Molecular recognition of the UPF0102 protein DDW89_05570 by a nanobody

A methionine on a β-strand of the target offers a partner both a flexible, hydrophobic side chain and a backbone able to form hydrogen bonds. It lies beside a helix and a short loop in DDW89_05570, a UPF0102 protein from Gammaproteobacteria. Every structure and binding verdict here comes from computation rather than experiment.

Target sequence: MSGSGAQAEDIALEHLLGRGLQLITRNYRCRGGEIDLIMSDKQILVFIEVRHRTRTDFGTPEATVSHSKRRRLVLAARTYLYTHLMYAARPMRFDVLAIQGPLLERRIRWVQNAFASDE

Starting nanobody: QVKLEESGGGLVQAGRSLRLSCAASEHTSSIKAMGWFRQAPGKERESVAVILSSDGRTSYADSVKGRFTISRDNAKKTLYLQMNSLKPEDTAVYYCAARSPSSGFKASWGQGTQVTVSS

Predicted complex (target, then binder):
Amino acid sequence: MSGSGAQAEDIALEHLLGRGLQLITRNYRCRGGEIDLIMSDKQILVFIEVRHRTRTDFGTPEATVSHSKRRRLVLAARTYLYTHLMYAARPMRFDVLAIQGPLLERRIRWVQNAFASDE
Amino acid sequence: QVKLEESGGGLVQAGRSLRLSCAASEHTSSIKAMGWFRQAPGKERESVAVILSSDGRTSYADSVKGRFTISRDNAKKTLYLQMNSLKPEDTAVYYCAARSPSSGFKASWGQGTQVTVSS
Repeated sequence: MSGSGAQAEDIALEHLLGRGLQLITRNYRCRGGEIDLIMSDKQILVFIEVRHRTRTDFGTPEATVSHSKRRRLVLAARTYLYTHLMYAARPMRFDVLAIQGPLLERRIRWVQNAFASDE
Repeated sequence: QVKLEESGGGLVQAGRSLRLSCAASEHTSSIKAMGWFRQAPGKERESVAVILSSDGRTSYADSVKGRFTISRDNAKKTLYLQMNSLKPEDTAVYYCAARSPSSGFKASWGQGTQVTVSS
């Protein structure tokens, strides 16, 4: 599903750029974790998980992040900060960008501060 | 929430030096990262210098490297920015920032102190 996954991330990025965020990097990977999009919202560093499901269900796009995925996201964010020190004192948050349905007829739900992380 | 108060700003002639101080309400050893930011008129707030609590590593913006030094005195709960060889381009409001240990990714800001460098 690499083509479909890459398309979903492009859609998410375009959506968030249109909402005023600026891209820092995408598809950040480290040992033990990965982050789909790293963006800034003014001085706030935003770590974004992109979720895509092609089936249309009743209700809103699913934005829940499992405990294990949260842990991997937090680990990757910490690793990013240790290797990019100039961001280390910024406020940060974790967002989910959920996309549901076929990509040409998708619905988007952006959940800011989708979970808290106490380190 | 850590409270931060900057001081030491003022009007200074180009080529001269200035030392900014940031008093913290909590022990600096319990703060994960501290840093200095600045905002010039009409520009976005930018990172100037950062120091990590865990190992004391520092990082600087390219525009100030070699001229500015960040340091801290844990006993005094104080962060410093020594600014040497000041240029008119360094004119800005300087802000202290800190990430608290309990929030992990949240940051606190001071009120800012004005630095004006005349040519």

Numbering is sequential along each chain, with no antibody scheme applied. The nanobody's CDR3 reaches the methionine, target Met92, while CDR2 meets the target's helix around Tyr82, Leu85 and Met86. Each candidate mutates the best nanobody so far, called the template, and is compared with it.

1. The first candidate carries Thr58→Met/Phe105→Asn/Ala107→Tyr. Thr58 in CDR2 grazes target Leu85. In CDR3, Ala107 rests on target Pro91, and Phe105 lies among target Val74, Ala77, Leu81, Met92, Phe94, Ser117 and Glu119, its backbone hydrogen-bonded to Met92. Predicted association is strongly disfavored relative to the template, which stays. No reliable pose emerges; a small polar amide may be a poor substitute for a ring in such hydrophobic surroundings.

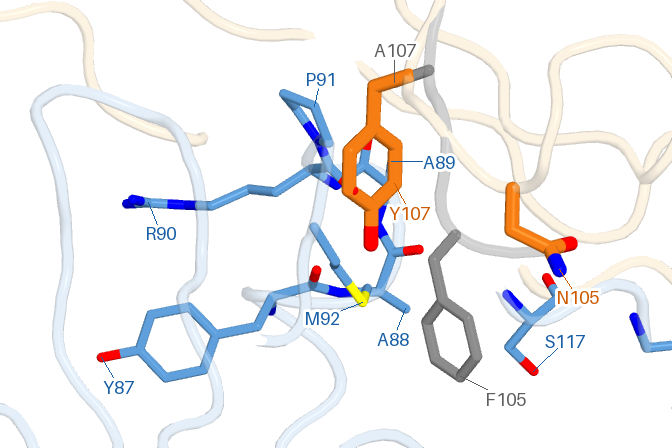
Phe105→Asn and Ala107→Tyr, overlaid on the template's pose near target Pro91 and Met92, with old side chains gray, new ones orange and target residues blue. These views use one predicted model apiece and draw its polar contacts as dashes; only those that persist from model to model count as bonds in the text.

2. Arg99→Thr/Ser103→Tyr/Lys106→Ser alters CDR3. Arg99 hydrogen-bonds to the backbone of target Ala88 and touches Ala89 and Met92; Ser103 has no steady partner, and Lys106 brushes target Pro91. Predicted binding holds about steady, and the template stays. Thr99 keeps only target Ala89, and Phe105 loses its backbone bond, but the backbone of Tyr103 bonds to target Ser117 and framework Arg45 reaches target Gln43. Gains and losses may cancel.

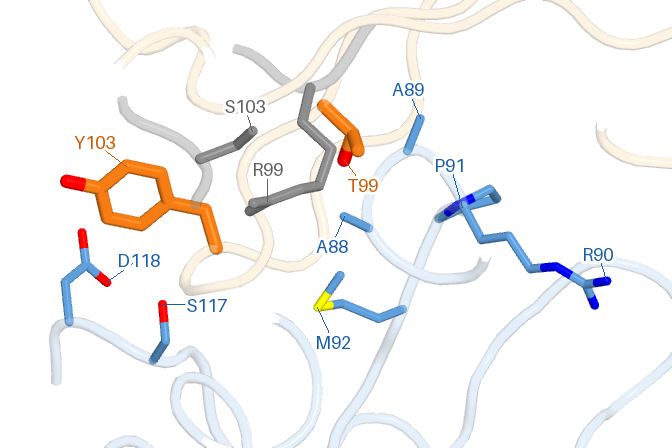
Arg99→Thr and Ser103→Tyr near target Ala88, Ala89, Met92 and Ser117.

3. Next comes Gly35→Leu/Leu52→Met/Gly104→Lys. Leu52 in CDR2 lies against target Tyr82 and Leu85, while Gly35 in CDR1 skims target Ala89 and Gly104 in CDR3 skims target Ser117 and Glu119. On this prediction, the mutations make binding far weaker, and they are dropped. The model finds no dependable pose, so contacts cannot say which change is responsible.

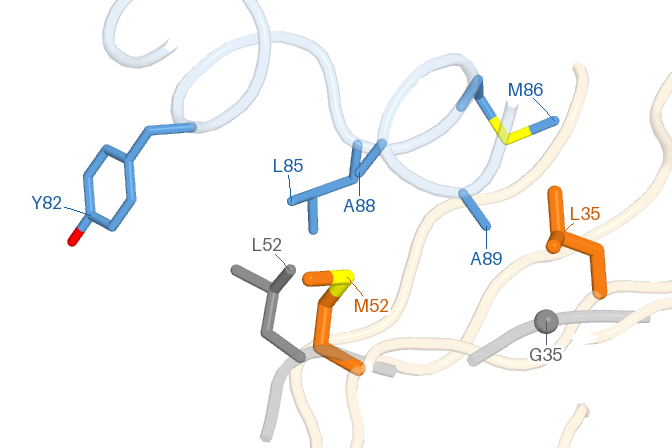
Leu52→Met and Gly35→Leu near target Tyr82, Leu85 and Ala89.

4. Ala33→Gly/Ser102→Ala/Gly104→Ser exchanges small residues. Ala33 in CDR1 meets target Ala88 and Ala89, Ser102 has no lasting contact, and Gly104 lies at the rim. The variant is predicted to bind about as tightly as the template, which is retained. The pose shifts, leaving Gly33 just brushing target Leu85 and the other two free. The binder's Leu52 and Arg57 release target Tyr82, but its Lys32 takes up that residue and framework Phe37 gains target Leu85 and Met86, perhaps compensating.

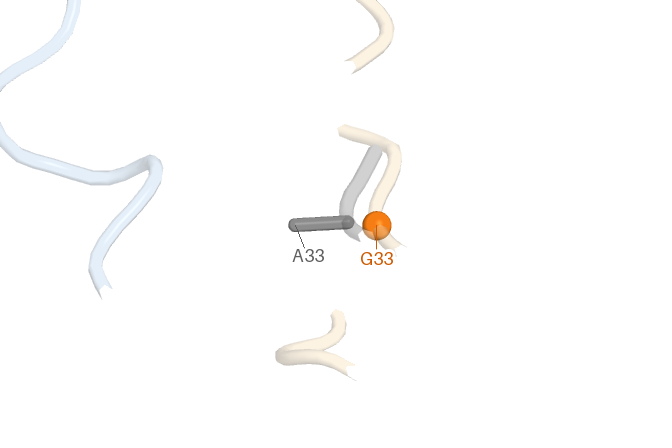
Ala33→Gly, with the template laid onto the candidate's pose.

5. In Lys32→Glu/Ala33→Trp/Phe105→Tyr, CDR1 gives up a lysine touching target Glu119 and the alanine facing target Ala88 and Ala89, while the ring beside target Met92 gains a hydroxyl. Predicted affinity goes down, and the template stands. In a shifted pose, Glu32 meets target Tyr82 and Trp33 keeps both alanines, but Tyr105 retains only target Met92 and Ser117. Losing contact with target Val74 and Phe94 plausibly contributes.

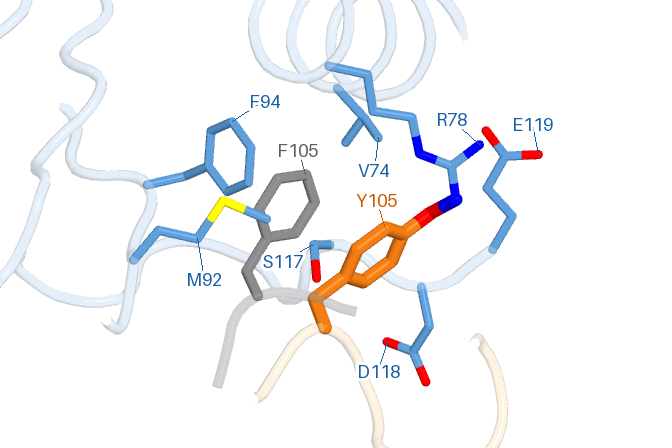
Phe105→Tyr near target Val74, Met92, Phe94 and Ser117.

6. Gly35→Tyr/Ser59→Arg/Gly104→Glu replaces both lightly engaged glycines and a CDR2 serine that sits against target Leu85 and Met86. With these installed, the nanobody is expected to be a roughly equivalent binder, so the template stays. The pose shifts: Tyr35 meets target Ala88, Arg59 bonds to the backbone of target Tyr82, and Glu104 forms a salt bridge with target Arg78. The binder's Ala33 loses both its contacts and Phe37 leaves target Arg90, which may offset these gains.

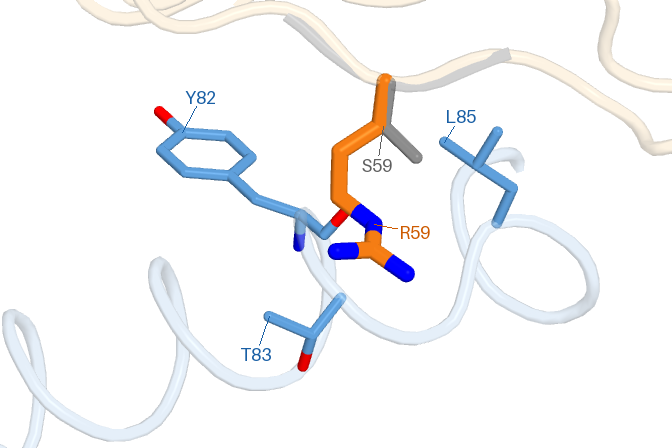
Ser59→Arg near target Tyr82, Thr83 and Leu85, with the template laid onto the candidate's pose.

7. Gly35→Leu/Phe105→Met/Ala107→Ile changes the residues facing target Ala89, Met92 and Pro91, respectively. Computed association is much less favorable than for the template, which is kept. No pose is trustworthy. Methionine is hydrophobic but lacks a flat ring, so shape may matter at position 105, although either accompanying mutation could be the cause.

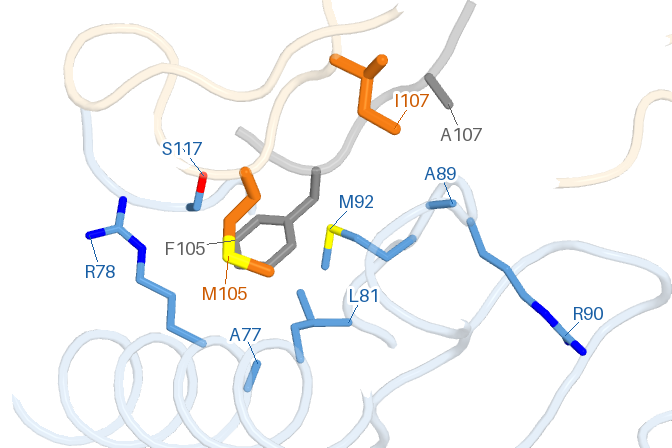
Phe105→Met and Ala107→Ile near target Leu81, Arg90 and Met92.

8. Pro101→Lys/Ser102→Gly/Ala107→Val changes two CDR3 residues without steady partners and the alanine on target Pro91. Predicted binding improves, and this candidate becomes the template. Val107 covers target Arg90 as well as Pro91, Gly102 grazes target Asp118 and Glu119, and Lys101 stays free. Framework Glu44 also reaches target Lys42. Valine's two additional methyl groups may fill space beside the target loop while glycine relaxes CDR3, but the effects cannot be separated.

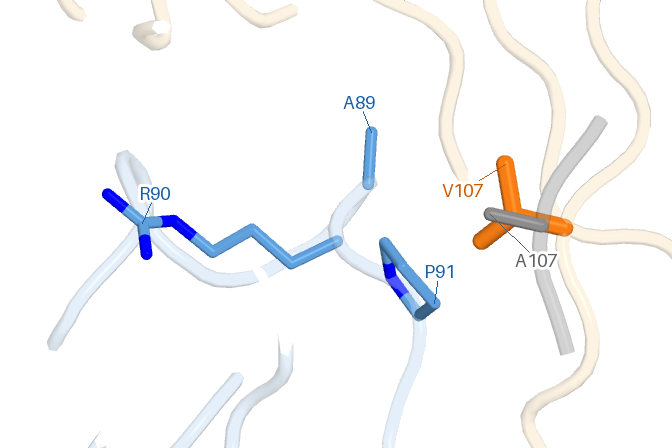
Ala107→Val beside target Ala89, Arg90 and Pro91.

9. The next candidate is Ser54→Arg/Arg99→Trp/Gly102→Thr. Ser54 in CDR2 has no steady partner, Arg99 bonds to the backbone of target Ala88 and touches Met92, and Gly102 lies near the target's acidic tail. The prediction makes binding far weaker, leaving the template in place. No credible pose results. Threonine at 99 was tolerated in candidate 2, so tryptophan's bulk, or a branched residue at 102, seems a likelier cause than the lost hydrogen bond alone.

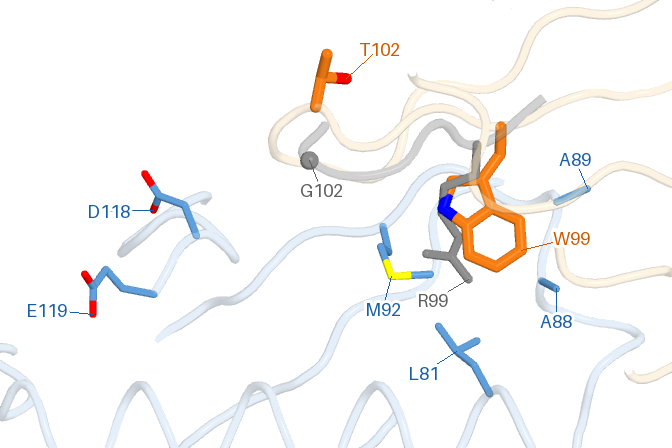
Arg99→Trp and Gly102→Thr near target Ala88, Met92, Asp118 and Glu119.

10. Asp55→Glu/Ser59→Gly/Phe105→Leu involves a CDR2 aspartate grazing target Tyr82, the serine on target Leu85 and Met86, and the ring among target Val74, Leu81, Met92 and Phe94. This variant is modelled to bind much less tightly than the template and is discarded. It has no well-defined pose. Shrinking side chains at two separate contact patches may remove too much fitted surface.

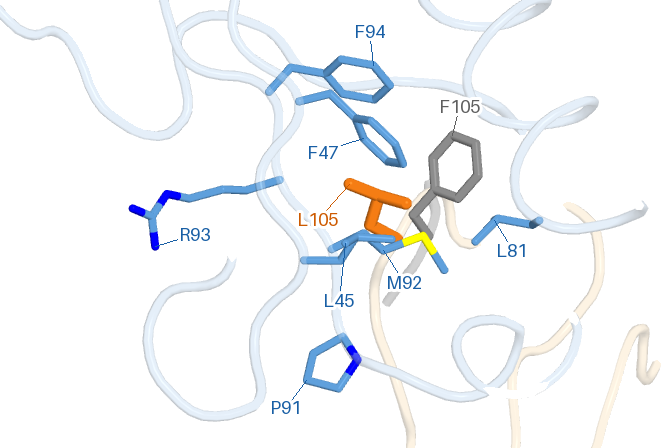
Phe105→Leu, overlaid on the template's pose near target Leu81, Met92 and Phe94.

11. Val50→Leu/Gly102→Lys/Phe105→Trp enlarges three residues. Val50 in CDR2 contacts target Leu85 and Met86, Gly102 skims the target's tail, and Phe105 occupies the patch around target Met92. Predicted affinity falls sharply, and the template stays. Without a reliable pose, crowding is only a conjecture, but keeping an aromatic ring at 105 does not suffice in this combination.

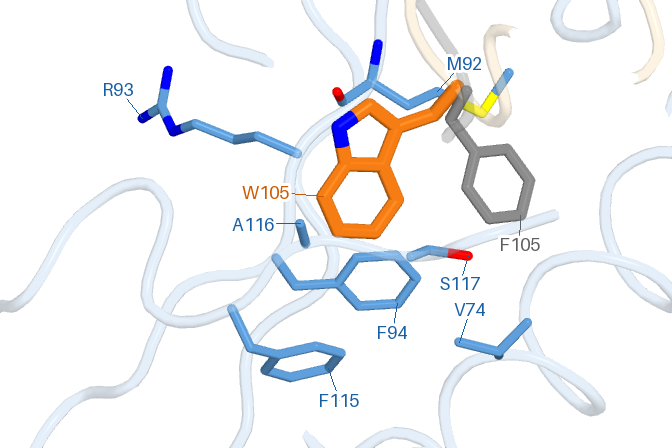
Phe105→Trp, overlaid on the template's pose near target Val74, Met92, Phe94 and Phe115.

12. Val50→Thr/Arg57→Lys/Val107→Ile makes three conservative exchanges. Val50 touches target Leu85 and Met86, Arg57 in CDR2 bonds to the backbone of target Tyr82 and lies along Leu85, and Val107 covers target Arg90 and Pro91. The result is predicted to be a far inferior binder, and the template stands. No pose is convincing. Threonine brings a hydroxyl to a hydrophobic contact, lysine lacks arginine's planar set of hydrogen-bond donors, and isoleucine adds bulk; any could matter.

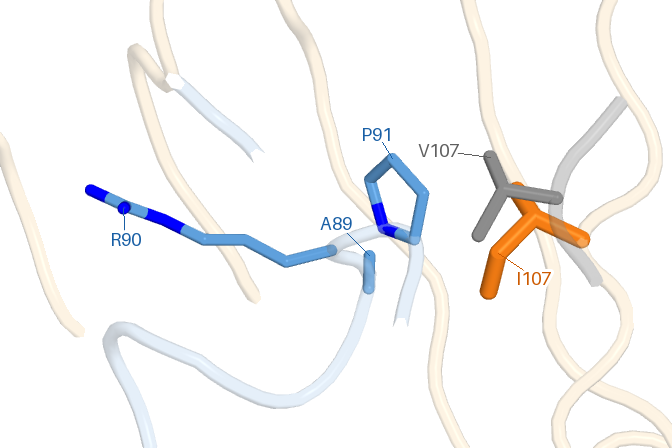
Val107→Ile beside target Ala89, Arg90 and Pro91.

13. Next is Lys32→Pro/Ser103→Tyr/Lys106→Ser. In the template, Lys32 forms a salt bridge with target Glu119, Ser103 shares a backbone hydrogen bond with the same residue, and Lys106 is free. Predicted association is favored over the template, and the candidate replaces it. Pro32 and Ser106 make no steady contacts, but Tyr103 lies against target Arg78 and Leu81, and the backbones of Gly102 and Tyr103 both bond to that arginine. The binder's Arg99 adds a bond to the backbone of target Arg90, and Phe105 trades target Leu81 for Phe115. Gripping the helix may be worth more than holding the chain's end. The same mutations at 103 and 106 brought no net gain in candidate 2, so their value appears to depend on context.

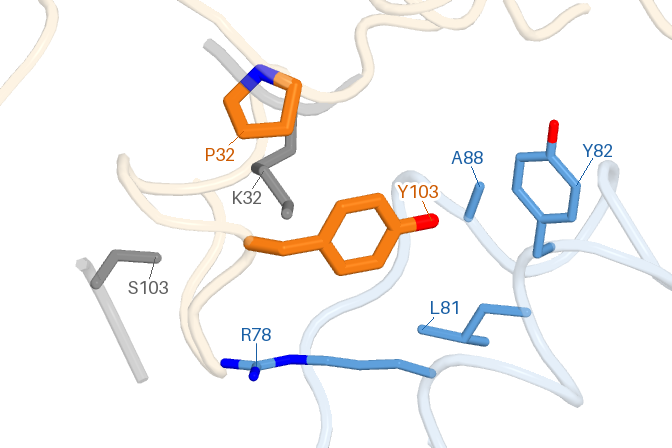
Ser103→Tyr and Lys32→Pro near target Arg78, Leu81 and Tyr82, with the earlier binder laid onto the candidate's pose.

14. Ser54→Leu/Thr58→Tyr/Arg99→Leu replaces two CDR2 residues that brush target Tyr82 and Leu85, along with the arginine bonded to the backbones of target Ala88 and Arg90. Computed binding deteriorates greatly, and the template stays. No dependable pose is found. Leucine's side chain cannot donate those hydrogen bonds, though the added bulk in CDR2 could matter as much.

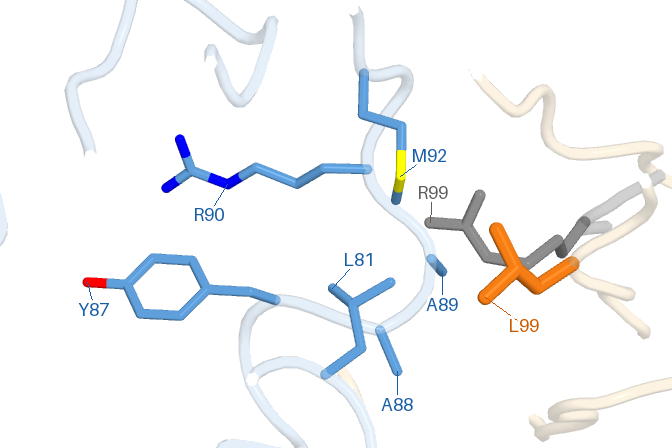
Arg99→Leu near target Ala88, Arg90 and Met92.

15. In Arg57→Asn/Ala97→Gln/Gly102→Leu, the outgoing arginine bonds to the backbone of target Tyr82, Ala97 at the base of CDR3 skims target Ala89, and Gly102 bonds to target Arg78. On this prediction binding becomes much weaker, so the mutations are dropped. The pose is unresolved. Asparagine may be too short to reach the helix, and leucine may disturb a turn that suits very small residues.

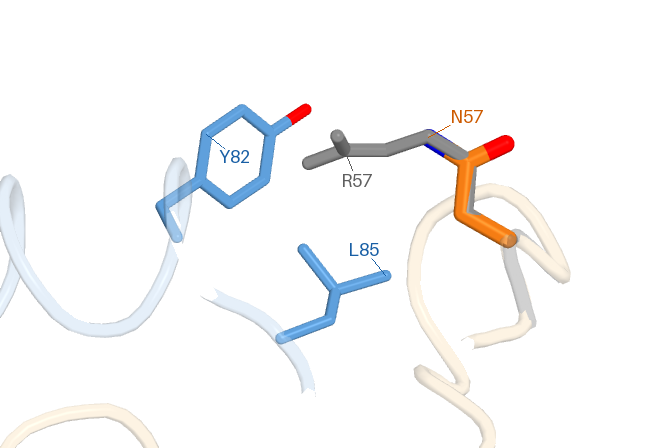
Arg57→Asn, overlaid on the template's pose near target Tyr82 and Leu85.

16. Leu52→Gly/Arg57→Leu/Phe105→Leu changes both CDR2 residues that hold target Tyr82 and Leu85, plus the ring among target Val74, Met92, Phe94 and Phe115. The variant is expected to bind far less tightly than the template, which is kept. It adopts a different pose, with Gly52 and Leu57 disengaged and Leu105 against target Arg78 and Leu81. Altering both patches together probably leaves too little to fix the original orientation.

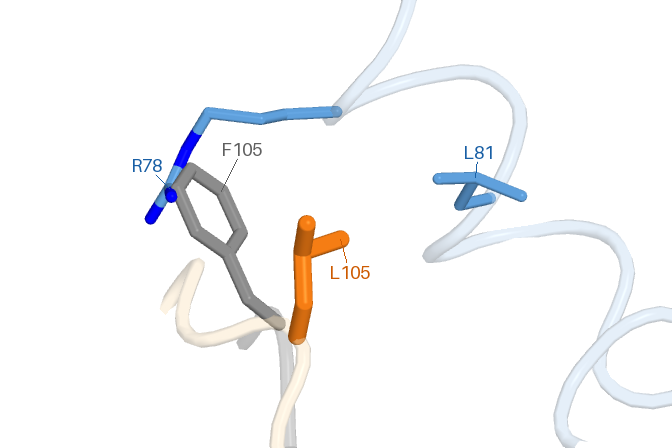
Phe105→Leu near target Arg78 and Leu81, with the template laid onto the candidate's pose.

17. Leu52→Gln/Thr58→Leu/Tyr103→Glu replaces the leucine on target Tyr82 and Leu85, the threonine grazing that same Leu85, and the tyrosine on target Arg78 and Leu81. Predicted affinity drops steeply, and the template stays. In a different pose, Gln52 only brushes target Thr83, while Leu58 and Glu103 find no steady partners. Glutamate forms no salt bridge with target Arg78, suggesting that charge does not replace the lost nonpolar surface here.

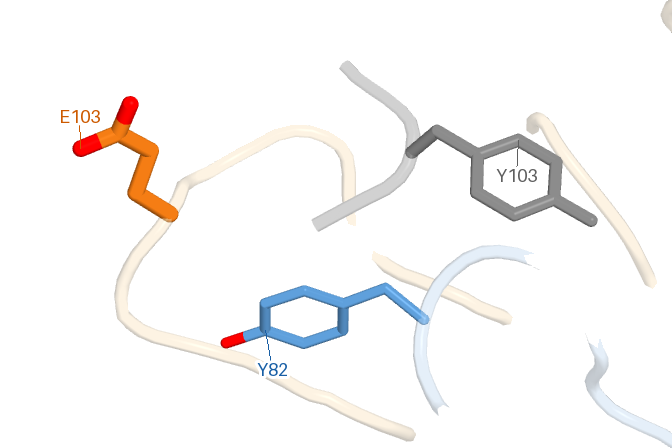
Tyr103→Glu and target Tyr82, with the template laid onto the candidate's pose.

The best design is candidate 13, carrying Lys32→Pro/Pro101→Lys/Ser102→Gly/Ser103→Tyr/Lys106→Ser/Ala107→Val. It is predicted to bind far better than the starting nanobody, with moderate confidence in the modelled interface.

Final nanobody: QVKLEESGGGLVQAGRSLRLSCAASEHTSSIPAMGWFRQAPGKERESVAVILSSDGRTSYADSVKGRFTISRDNAKKTLYLQMNSLKPEDTAVYYCAARSKGYGFSVSWGQGTQVTVSS

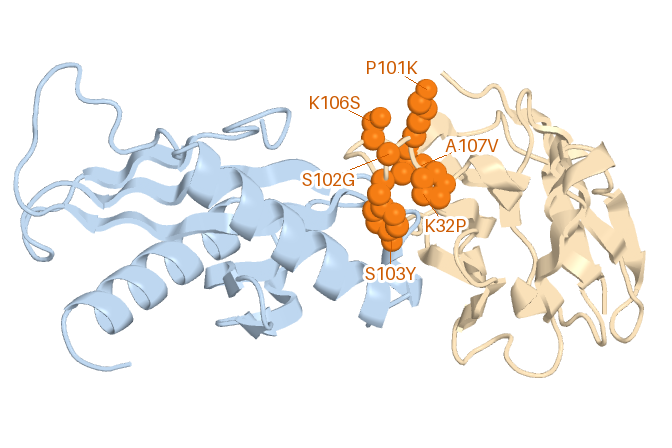
The final complex, with the target pale blue, the binder pale orange and side chains that differ from the start as orange spheres.

No mutation is tested alone, so the target's preferences are inferred from groups. The predictions favor phenylalanine at binder position 105, set against target Val74, Met92, Phe94 and Phe115 and backbone-bonded to Met92; every candidate replacing it fares worse. Along the target helix, they favor aliphatic Val50 and Leu52 on target Met86, Leu85 and Tyr82, a long hydrogen-bond donor in Arg57, and Gly102 with aromatic Tyr103 at target Arg78 and Leu81. At the target loop from Ala88 to Pro91, they favor Arg99 for backbone hydrogen bonds and compact Val107, supported by framework Phe37.

The predictions weigh against residues larger than valine at binder position 107, bulky or branched ones at 102, large hydrophobic ones at 58 or 99, and polar replacements for Val50 or Leu52. Salt bridges appear secondary: gaining one with target Arg78 brings no net benefit, and the best design gives up the one with target Glu119.